A binder to this site on a gammaproteobacterial CENP-V/GFA domain-containing protein has to match two kinds of surface: a cluster of cysteine and aromatic side chains, and neighbouring loops that present charges, amides and backbone hydrogen-bonding groups. All structures and outcomes described here were predicted, with no affinity measurements behind them.

Target sequence: MIEVSCHCGNIKITVPATTETVTSCNCSACSKYASLWAYFSPTEVTINAAKDAISSYCWGYKTLEFHHCNNCGCLTHYTPTKIGNQNRMAVNFRLVNPNIIRSLRTRCVDGAADTWVEIKP

Starting nanobody: QVQLVESGGGLVQPGGSLRLSCAASGFTISNSGMTWVRQAPGKGPEWIAVIWDDGIIYRTDSTKGRFTISRDNAKNTLYLQMTSLKPEDTALYYCAKIREHEGDKSYRGPGTQVTVSS

Backbone model:
């Protein structure tokens, strides 16, 4: 299992150690967040956070919510809204130990063009 | 370029059925999320159903299971099967390409009118 936490520790996320690829998307939200997404089924993810520790941002088609720590500001994960795909969510592996990230392949995708093709970094 | 064109609307009596079609071009519908939305005069848009690229479906509770979203990947066409139609279902129905992650651009069709009245 891998633990992902915000800087202050108020949000801790545990996921299976099955990830081989993280996704860097160039869309307007993801580029500003500088996020690296690893995808999981919500049933595989454990989120341990104090009540009120999480704030959320929802925009565009409103199919998902971006979640961050309301104390230190770290973007930790996103989850589907009611209309979103209930089988998948993402955890921000930018927050994972850099030595672990170095062992993973980064897939750069063109989300801004809505093609989702892999592009050069 | 992405284009979506709806058809199959019309005037129908209460209790009737309609199948709406949404012909897509400029992208492959099985590679994205697709949705049906309705908008009645003077009301905001209502999400009716979503079908995601992996086949996962959302359906709004407000139609109480009377409406079914589906797609034919060979024809690149999205469908909404509507049954047991009621006057409250009267609205402009349109389809849209929807992205889970995010999009700076919205792609929808012009819509097809459904009118349920005796």
């Amino acid at each position: 299992m891998i633990e992902v936490s915000c800087h202050c520790g108020n949000i801790k996320i545990t996921v299976p150690a099955t990830t081989e690829t993280v996704t860097s998307c160039n869309c307007s939200a993801c580029s500003k967040y500088a996020s690296l997404w690893a995808y999981f089924s919500p049933t595989e993810v454990t989120i341990n956070a104090a009540k009120d520790a999480i704030s959320s941002y929802c925009w565009g088609y409103k199919t998902l919510e971006f979640h961050h720590c309301n104390n230190c500001g770290c973007l930790t994960h996103y989850t589907p809204t009611k209309i979103g795909n209930q089988n998948r969510m993402a955890v921000n592996f930018r927050l994972v130990n850099p030595n672990i990230i170095r062992s993973l392949r980064t897939r750069c995708v063109d989300g801004a063009a809505d093609t989702w093709v892999e592009i050069k970094p | 370029q992405v284009q979506l064109v709806e058809s199959g609307g019309g005037l129908v009596q209460p209790g009737g059925s309609l199948r709406l079609s949404c012909a897509a071009s400029g992208f492959t519908i099985s590679n994205s999320g697709m949705t049906w939305v309705r908008q009645a005069p003077g009301k905001g848009p209502e999400w009716i159903a979503v079908i995601w690229d992996d086949g996962i479906i959302y359906r709004t509770d407000s139609t109480k299971g009377r409406f079914t979203i589906s797609r034919d990947n060979a024809k690149n066409t999205l469908y909404l099967q509507m049954t047991s139609l009621k006057p409250e279902d009267t609205a402009l129905y349109y389809c849209a390409k929807i992205r889970e992650h995010e999009g700076d651009k919205s792609y929808r069709g012009p819509g097809t009118q459904v009118t349920v009245s005796s």

Numbering is sequential along each chain and follows no antibody scheme. At the start, the nanobody's CDR2 lay along the target loop from Lys82 to Arg88, while CDR3 reached the cysteine and aromatic cluster and the loops carrying target Tyr61 and Asp114. Each mutant was compared with the parent sequence, meaning the best design up to that point, and only substitutions that ranked higher were kept.

E102L replaced a CDR3 glutamate that rested against target Trp59. The mutant ranked lower. Leucine touched target Ala29 and Phe66 as well as Trp59, but the backbone of binder Lys97 lost its hydrogen bond to target Tyr61. Accommodating a branched hydrophobic side chain may have pulled the loop out of position.

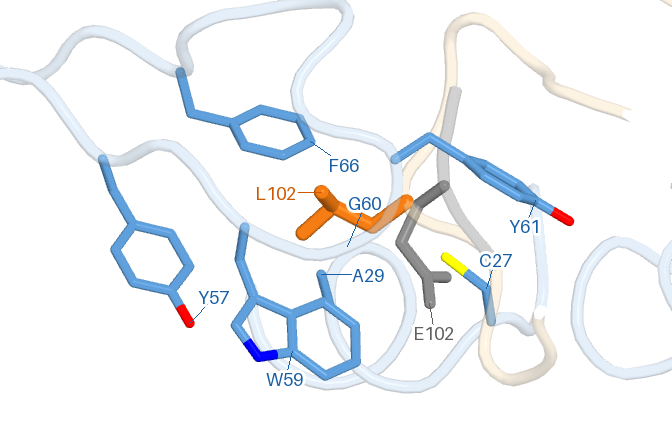
E102L, with the old side chain in gray, the new one in orange and target residues, including Ala29, Trp59, Tyr61 and Phe66, in blue. Dashes in these pictures mark polar contacts in a single prediction; the discussion ignores those that don't recur across predictions.

In CDR2, I56S exchanged an isoleucine lying against target Asn87 for a small polar residue. Predicted binding was improved, and the substitution entered the parent sequence. Serine only grazed target Asn85 and Asn87, but binder Val50 now met target Ile83, and binder Tyr58 left target Lys82 to hydrogen-bond with the backbone of Gln86. Less bulk probably let CDR2 settle against this polar loop, although binder Lys97 lost its bond to target Tyr61.

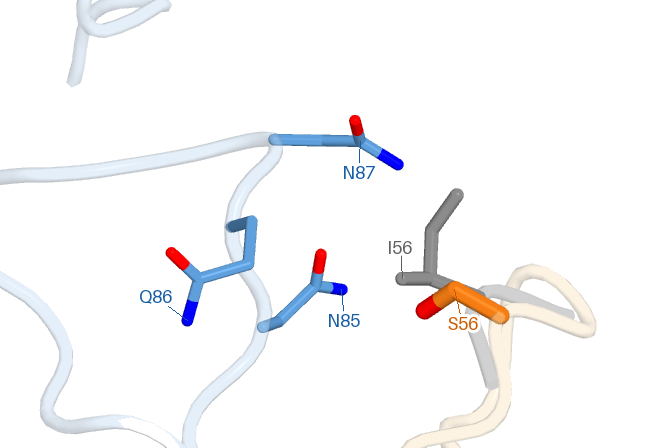
I56S beside target Asn85, Gln86 and Asn87.

W52L removed a CDR2 tryptophan that covered target Thr63, Gly84 and Asn85 and hydrogen-bonded to the backbone of Ile83. This mutant ranked far worse, and no reliable binding pose emerged. Leucine has neither the broad face nor the NH donor of an indole, so the change likely removed an anchor.

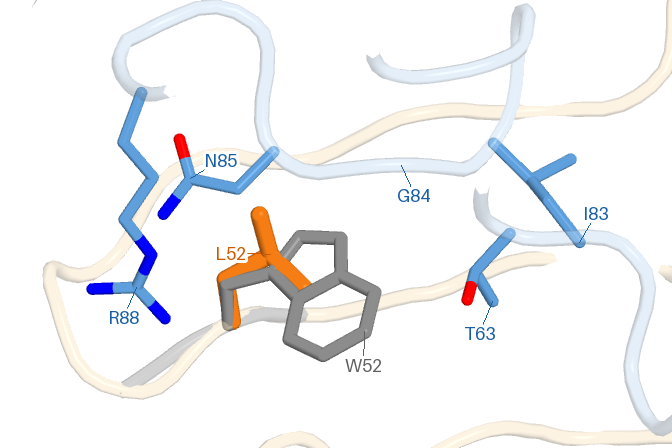
W52L overlaid on the parent's pose, with target Thr63, Ile83, Gly84, Asn85 and Arg88.

H101T altered the CDR3 histidine that sat among target Cys25, Cys30, Trp37, Tyr78 and Trp116, with a hydrogen bond to Trp37. Predicted binding was sharply reduced. Threonine touched only target Leu64 and Tyr78, and was apparently too short to fill the space the ring had occupied.

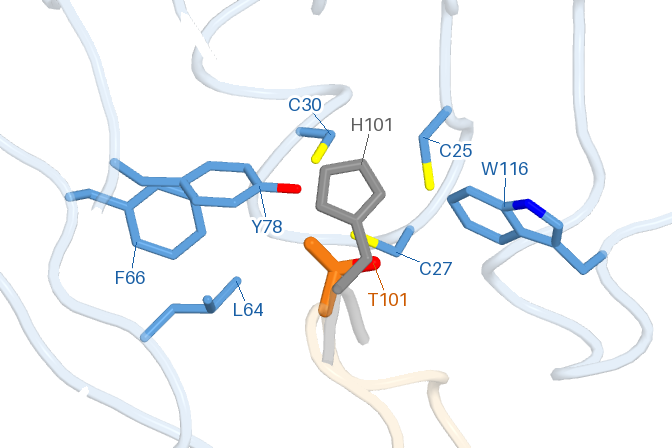
H101T among target Cys25, Cys30, Leu64, Tyr78 and Trp116.

R99K changed a CDR3 arginine that lay against target Asp114 and Trp116 and formed a salt bridge with the aspartate. The ranking was essentially unchanged, so arginine stayed. Lysine still touched target Asp114 and hydrogen-bonded to the backbone of Ala112, which may have offset the loss of the salt bridge and the tryptophan contact.

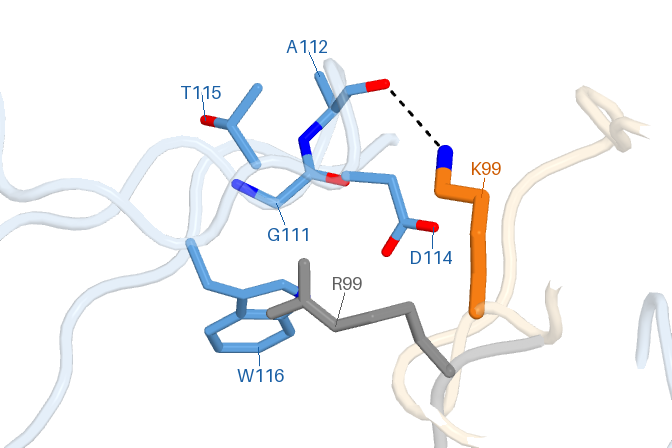
R99K near target Ala112, Asp114 and Trp116.

Further along CDR3, D104T replaced an aspartate that was hydrogen-bonded to target Ser28. The mutant ranked higher and became the parent sequence. Thr104 instead made a main-chain hydrogen bond with the backbone of target Ala112. Because that bond used no side-chain atoms, the benefit plausibly came from a change in how the loop lay.

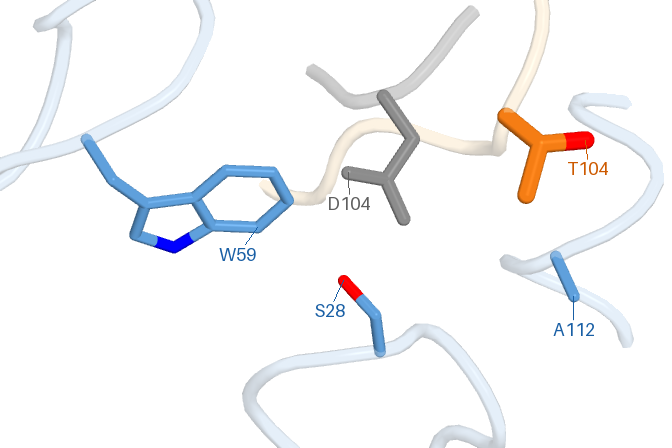
D104T with target Ser28, Trp59 and Ala112.

E102G removed the side chain of a glutamate that now touched target Trp59, Gly60 and Tyr61 and hydrogen-bonded to the Tyr61 backbone. Predicted binding was about the same, and the substitution was not kept. Glycine made little contact, and binder His101 exchanged target Trp37 for Leu64. Neighbours may have compensated, since binder Thr104 reached target Trp59 and the backbone of binder Lys105 bonded to target Tyr61.

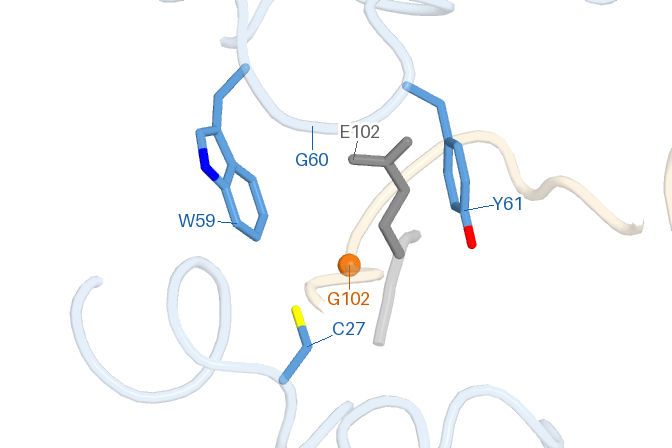
E102G with target Cys27, Trp59, Gly60 and Tyr61.

H101T was then applied to the I56S/D104T parent sequence, where the histidine occupied the same cluster but hydrogen-bonded to target Tyr78. It again ranked far lower. Threonine retained only packing against Tyr78, suggesting that the altered loop still depended on the ring.

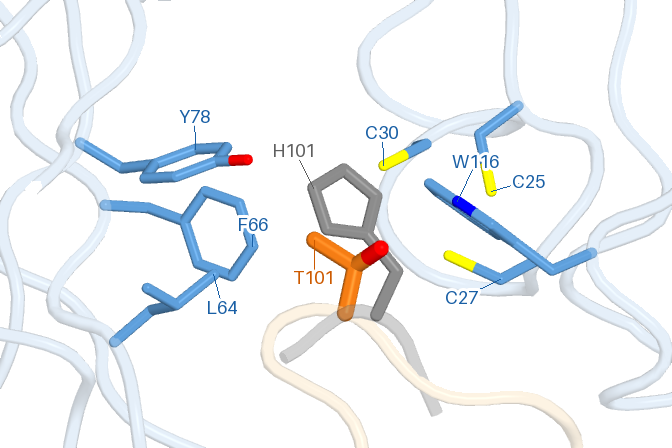
H101T in the I56S/D104T background, with target Cys25, Cys30, Tyr78 and Trp116.

Y58F took the hydroxyl from a CDR2 tyrosine that lay against target Asn85 and Gln86 and hydrogen-bonded to the Gln86 backbone. The substitution was predicted to weaken binding greatly. Phenylalanine preserved the packing but could not make the bond, which pointed to the hydroxyl as the important group in this pose.

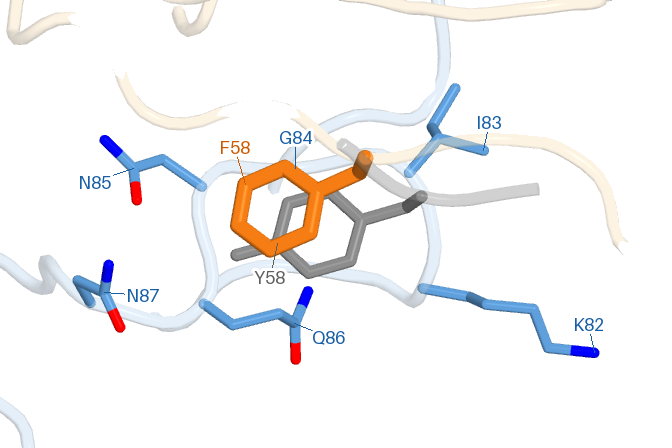
Y58F along the target loop from Lys82 to Asn87.

D53T put a neutral residue in place of the CDR2 aspartate that formed a salt bridge with target Arg88. The mutant ranked far worse and could not be placed on the target with confidence. The charge pair had probably helped hold CDR2 in register.

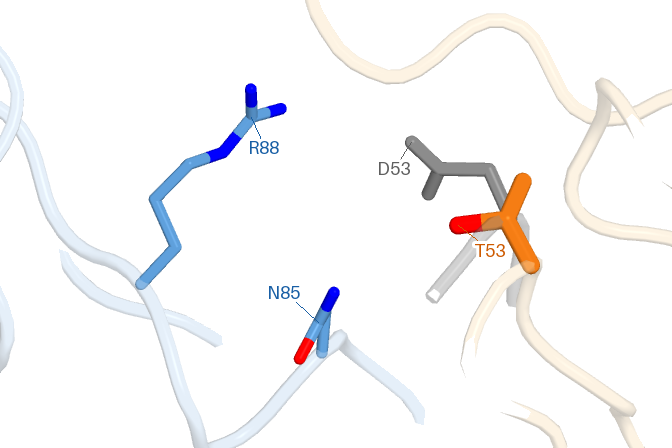
D53T near target Asn85 and Arg88.

R99Y introduced an aromatic ring where arginine touched target Trp116, paired with Asp114 and bonded through its backbone to Thr63. Predicted binding was greatly reduced. Tyrosine contacted target Asp114, Thr115 and Trp116 and bonded to the Thr115 backbone, but the salt bridge and the Thr63 bond were gone. Given that lysine had been tolerated, this position seemed to need a flexible, positive side chain near the target's aspartate.

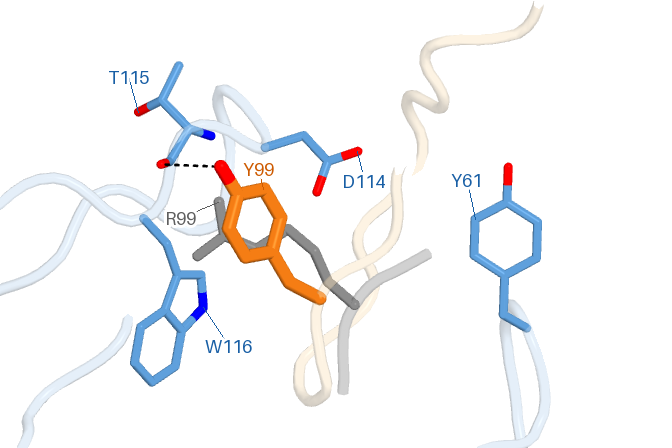
R99Y with target Tyr61, Asp114, Thr115 and Trp116.

E100P replaced the CDR3 glutamate that touched target Leu64 and formed a salt bridge with Arg88. It ranked worse. Proline met target Trp116 instead, and hydrogen bonds from binder Arg99 to target Thr63 and from binder Glu102 to target Tyr61 disappeared. The missing charge and a constrained backbone likely outweighed some new packing elsewhere.

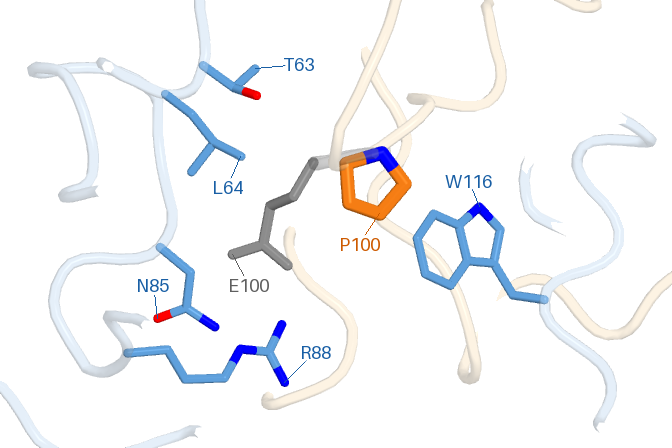
E100P with target Thr63, Leu64, Arg88 and Trp116.

H101E offered a carboxylate in place of the histidine that sat in the cysteine and aromatic cluster and bonded to target Tyr78. This mutant ranked far lower. Glutamate kept that bond and touched target Cys30 and Trp116, but lost Cys25 and Trp37, while binder Arg99 and Glu102 lost their bonds to target Thr63 and Tyr61. A hydrogen bond alone was apparently insufficient, and a negative charge probably suited these largely nonpolar surroundings poorly.

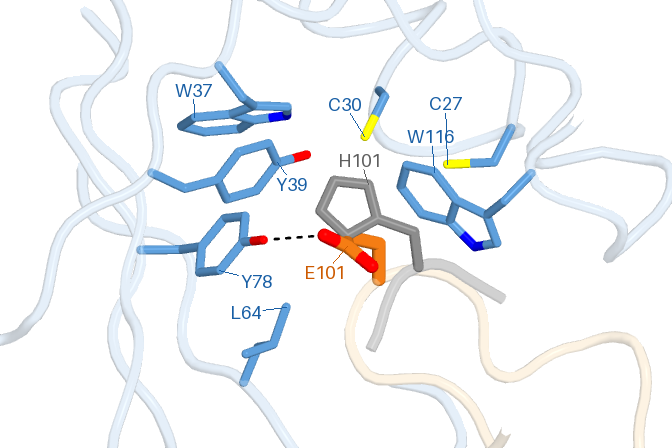
H101E among target Cys30, Trp37, Tyr78 and Trp116.

G103F added a large ring at a CDR3 glycine that only brushed target Gly111 and Ala112. Predicted binding was reduced. Phenylalanine found no consistent partner, binder His101 lost contact with target Trp37, and binder Glu102 lost its bond to the target Tyr61 backbone. Glycine may have allowed a loop shape that positioned those neighbours.

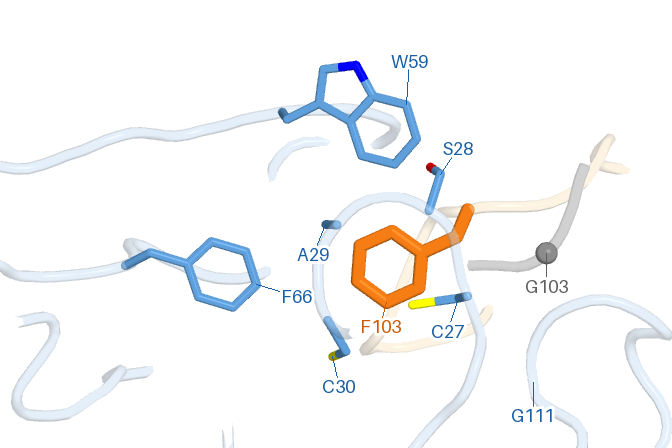
G103F with target residues including Cys27, Ser28, Trp59 and Gly111.

K105L exchanged a CDR3 lysine that made only marginal contact with target Tyr61 and Asp114. The substitution was predicted to strengthen binding and was carried forward. Leucine had no stable contact with the target, so its own contacts did not explain the gain. Binder Trp47, in the framework, now met target Tyr61 and Thr63, while binder Ile98 left Tyr61. Binder Tyr58 gave up target Gln86, hydrogen bond included, for Lys82. Together these changes suggested that the nanobody had reseated itself.

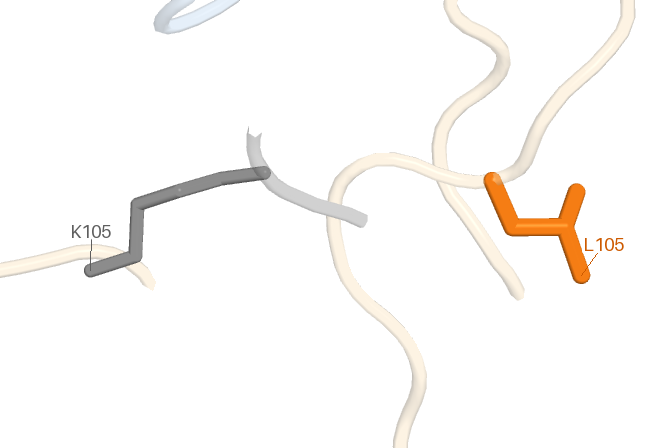
K105L, with the previous binder overlaid on the new pose and no target residue near enough to draw.

S106A removed the hydroxyl of a CDR3 serine that touched and hydrogen-bonded to target Asp114. The mutant ranked lower. Alanine scarcely reached the aspartate, and bonds from binder Arg99 to the target Gly111 backbone and from binder Glu102 to target Ser28 were also lost. The serine likely helped steady the loop.

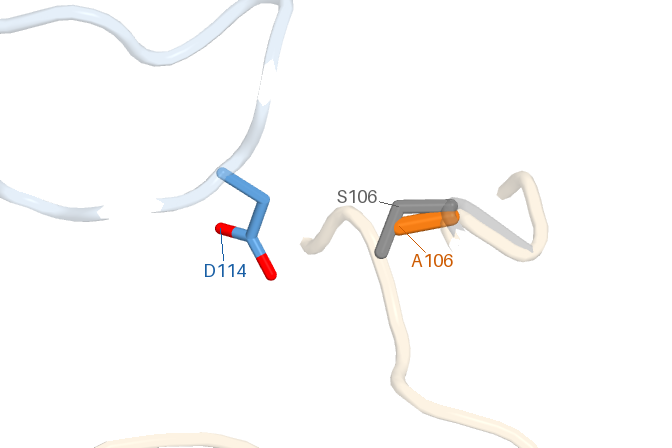
S106A beside target Asp114.

The best design overall was I56S/D104T/K105L, which ranked far better than the starting nanobody and had a confidently predicted interface.

Final sequence: QVQLVESGGGLVQPGGSLRLSCAASGFTISNSGMTWVRQAPGKGPEWIAVIWDDGSIYRTDSTKGRFTISRDNAKNTLYLQMTSLKPEDTALYYCAKIREHEGTLSYRGPGTQVTVSS

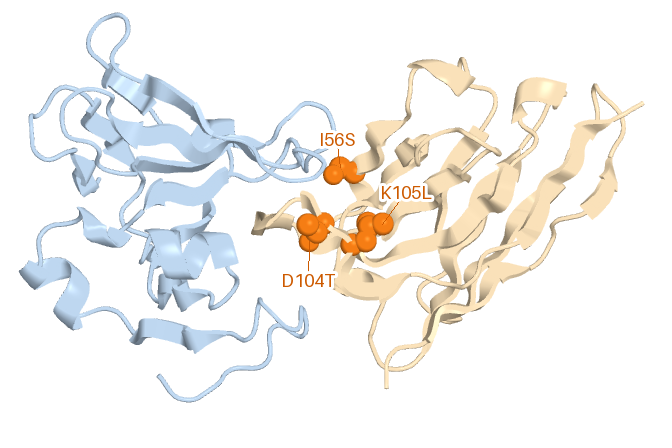
The final complex, with the target in pale blue, the binder in pale orange and the side chains of I56S/D104T/K105L as orange spheres.

The predictions favored a binder anchored through both CDR2 and CDR3. In CDR2, that meant a broad, hydrogen-bonding tryptophan at 52 against the loop around target Ile83, an acid at 53 facing target Arg88, and tyrosine at 58, although its hydrogen bond did not persist in the final pose. In CDR3, it meant an acid at 100, also facing Arg88, histidine at 101 in the cysteine and aromatic cluster, and both a flexible cation at 99 and a hydroxyl at 106 near target Asp114.

The predicted gains came at the margins, from serine at binder position 56, threonine at 104 and leucine at 105, apparently by changing how the loops and framework sat. The changes to avoid were shrinking the ring anchors, neutralizing the partners of target Arg88, placing an acid in the cluster, and putting proline at binder position 100 or bulky hydrophobic side chains at 102 or 103.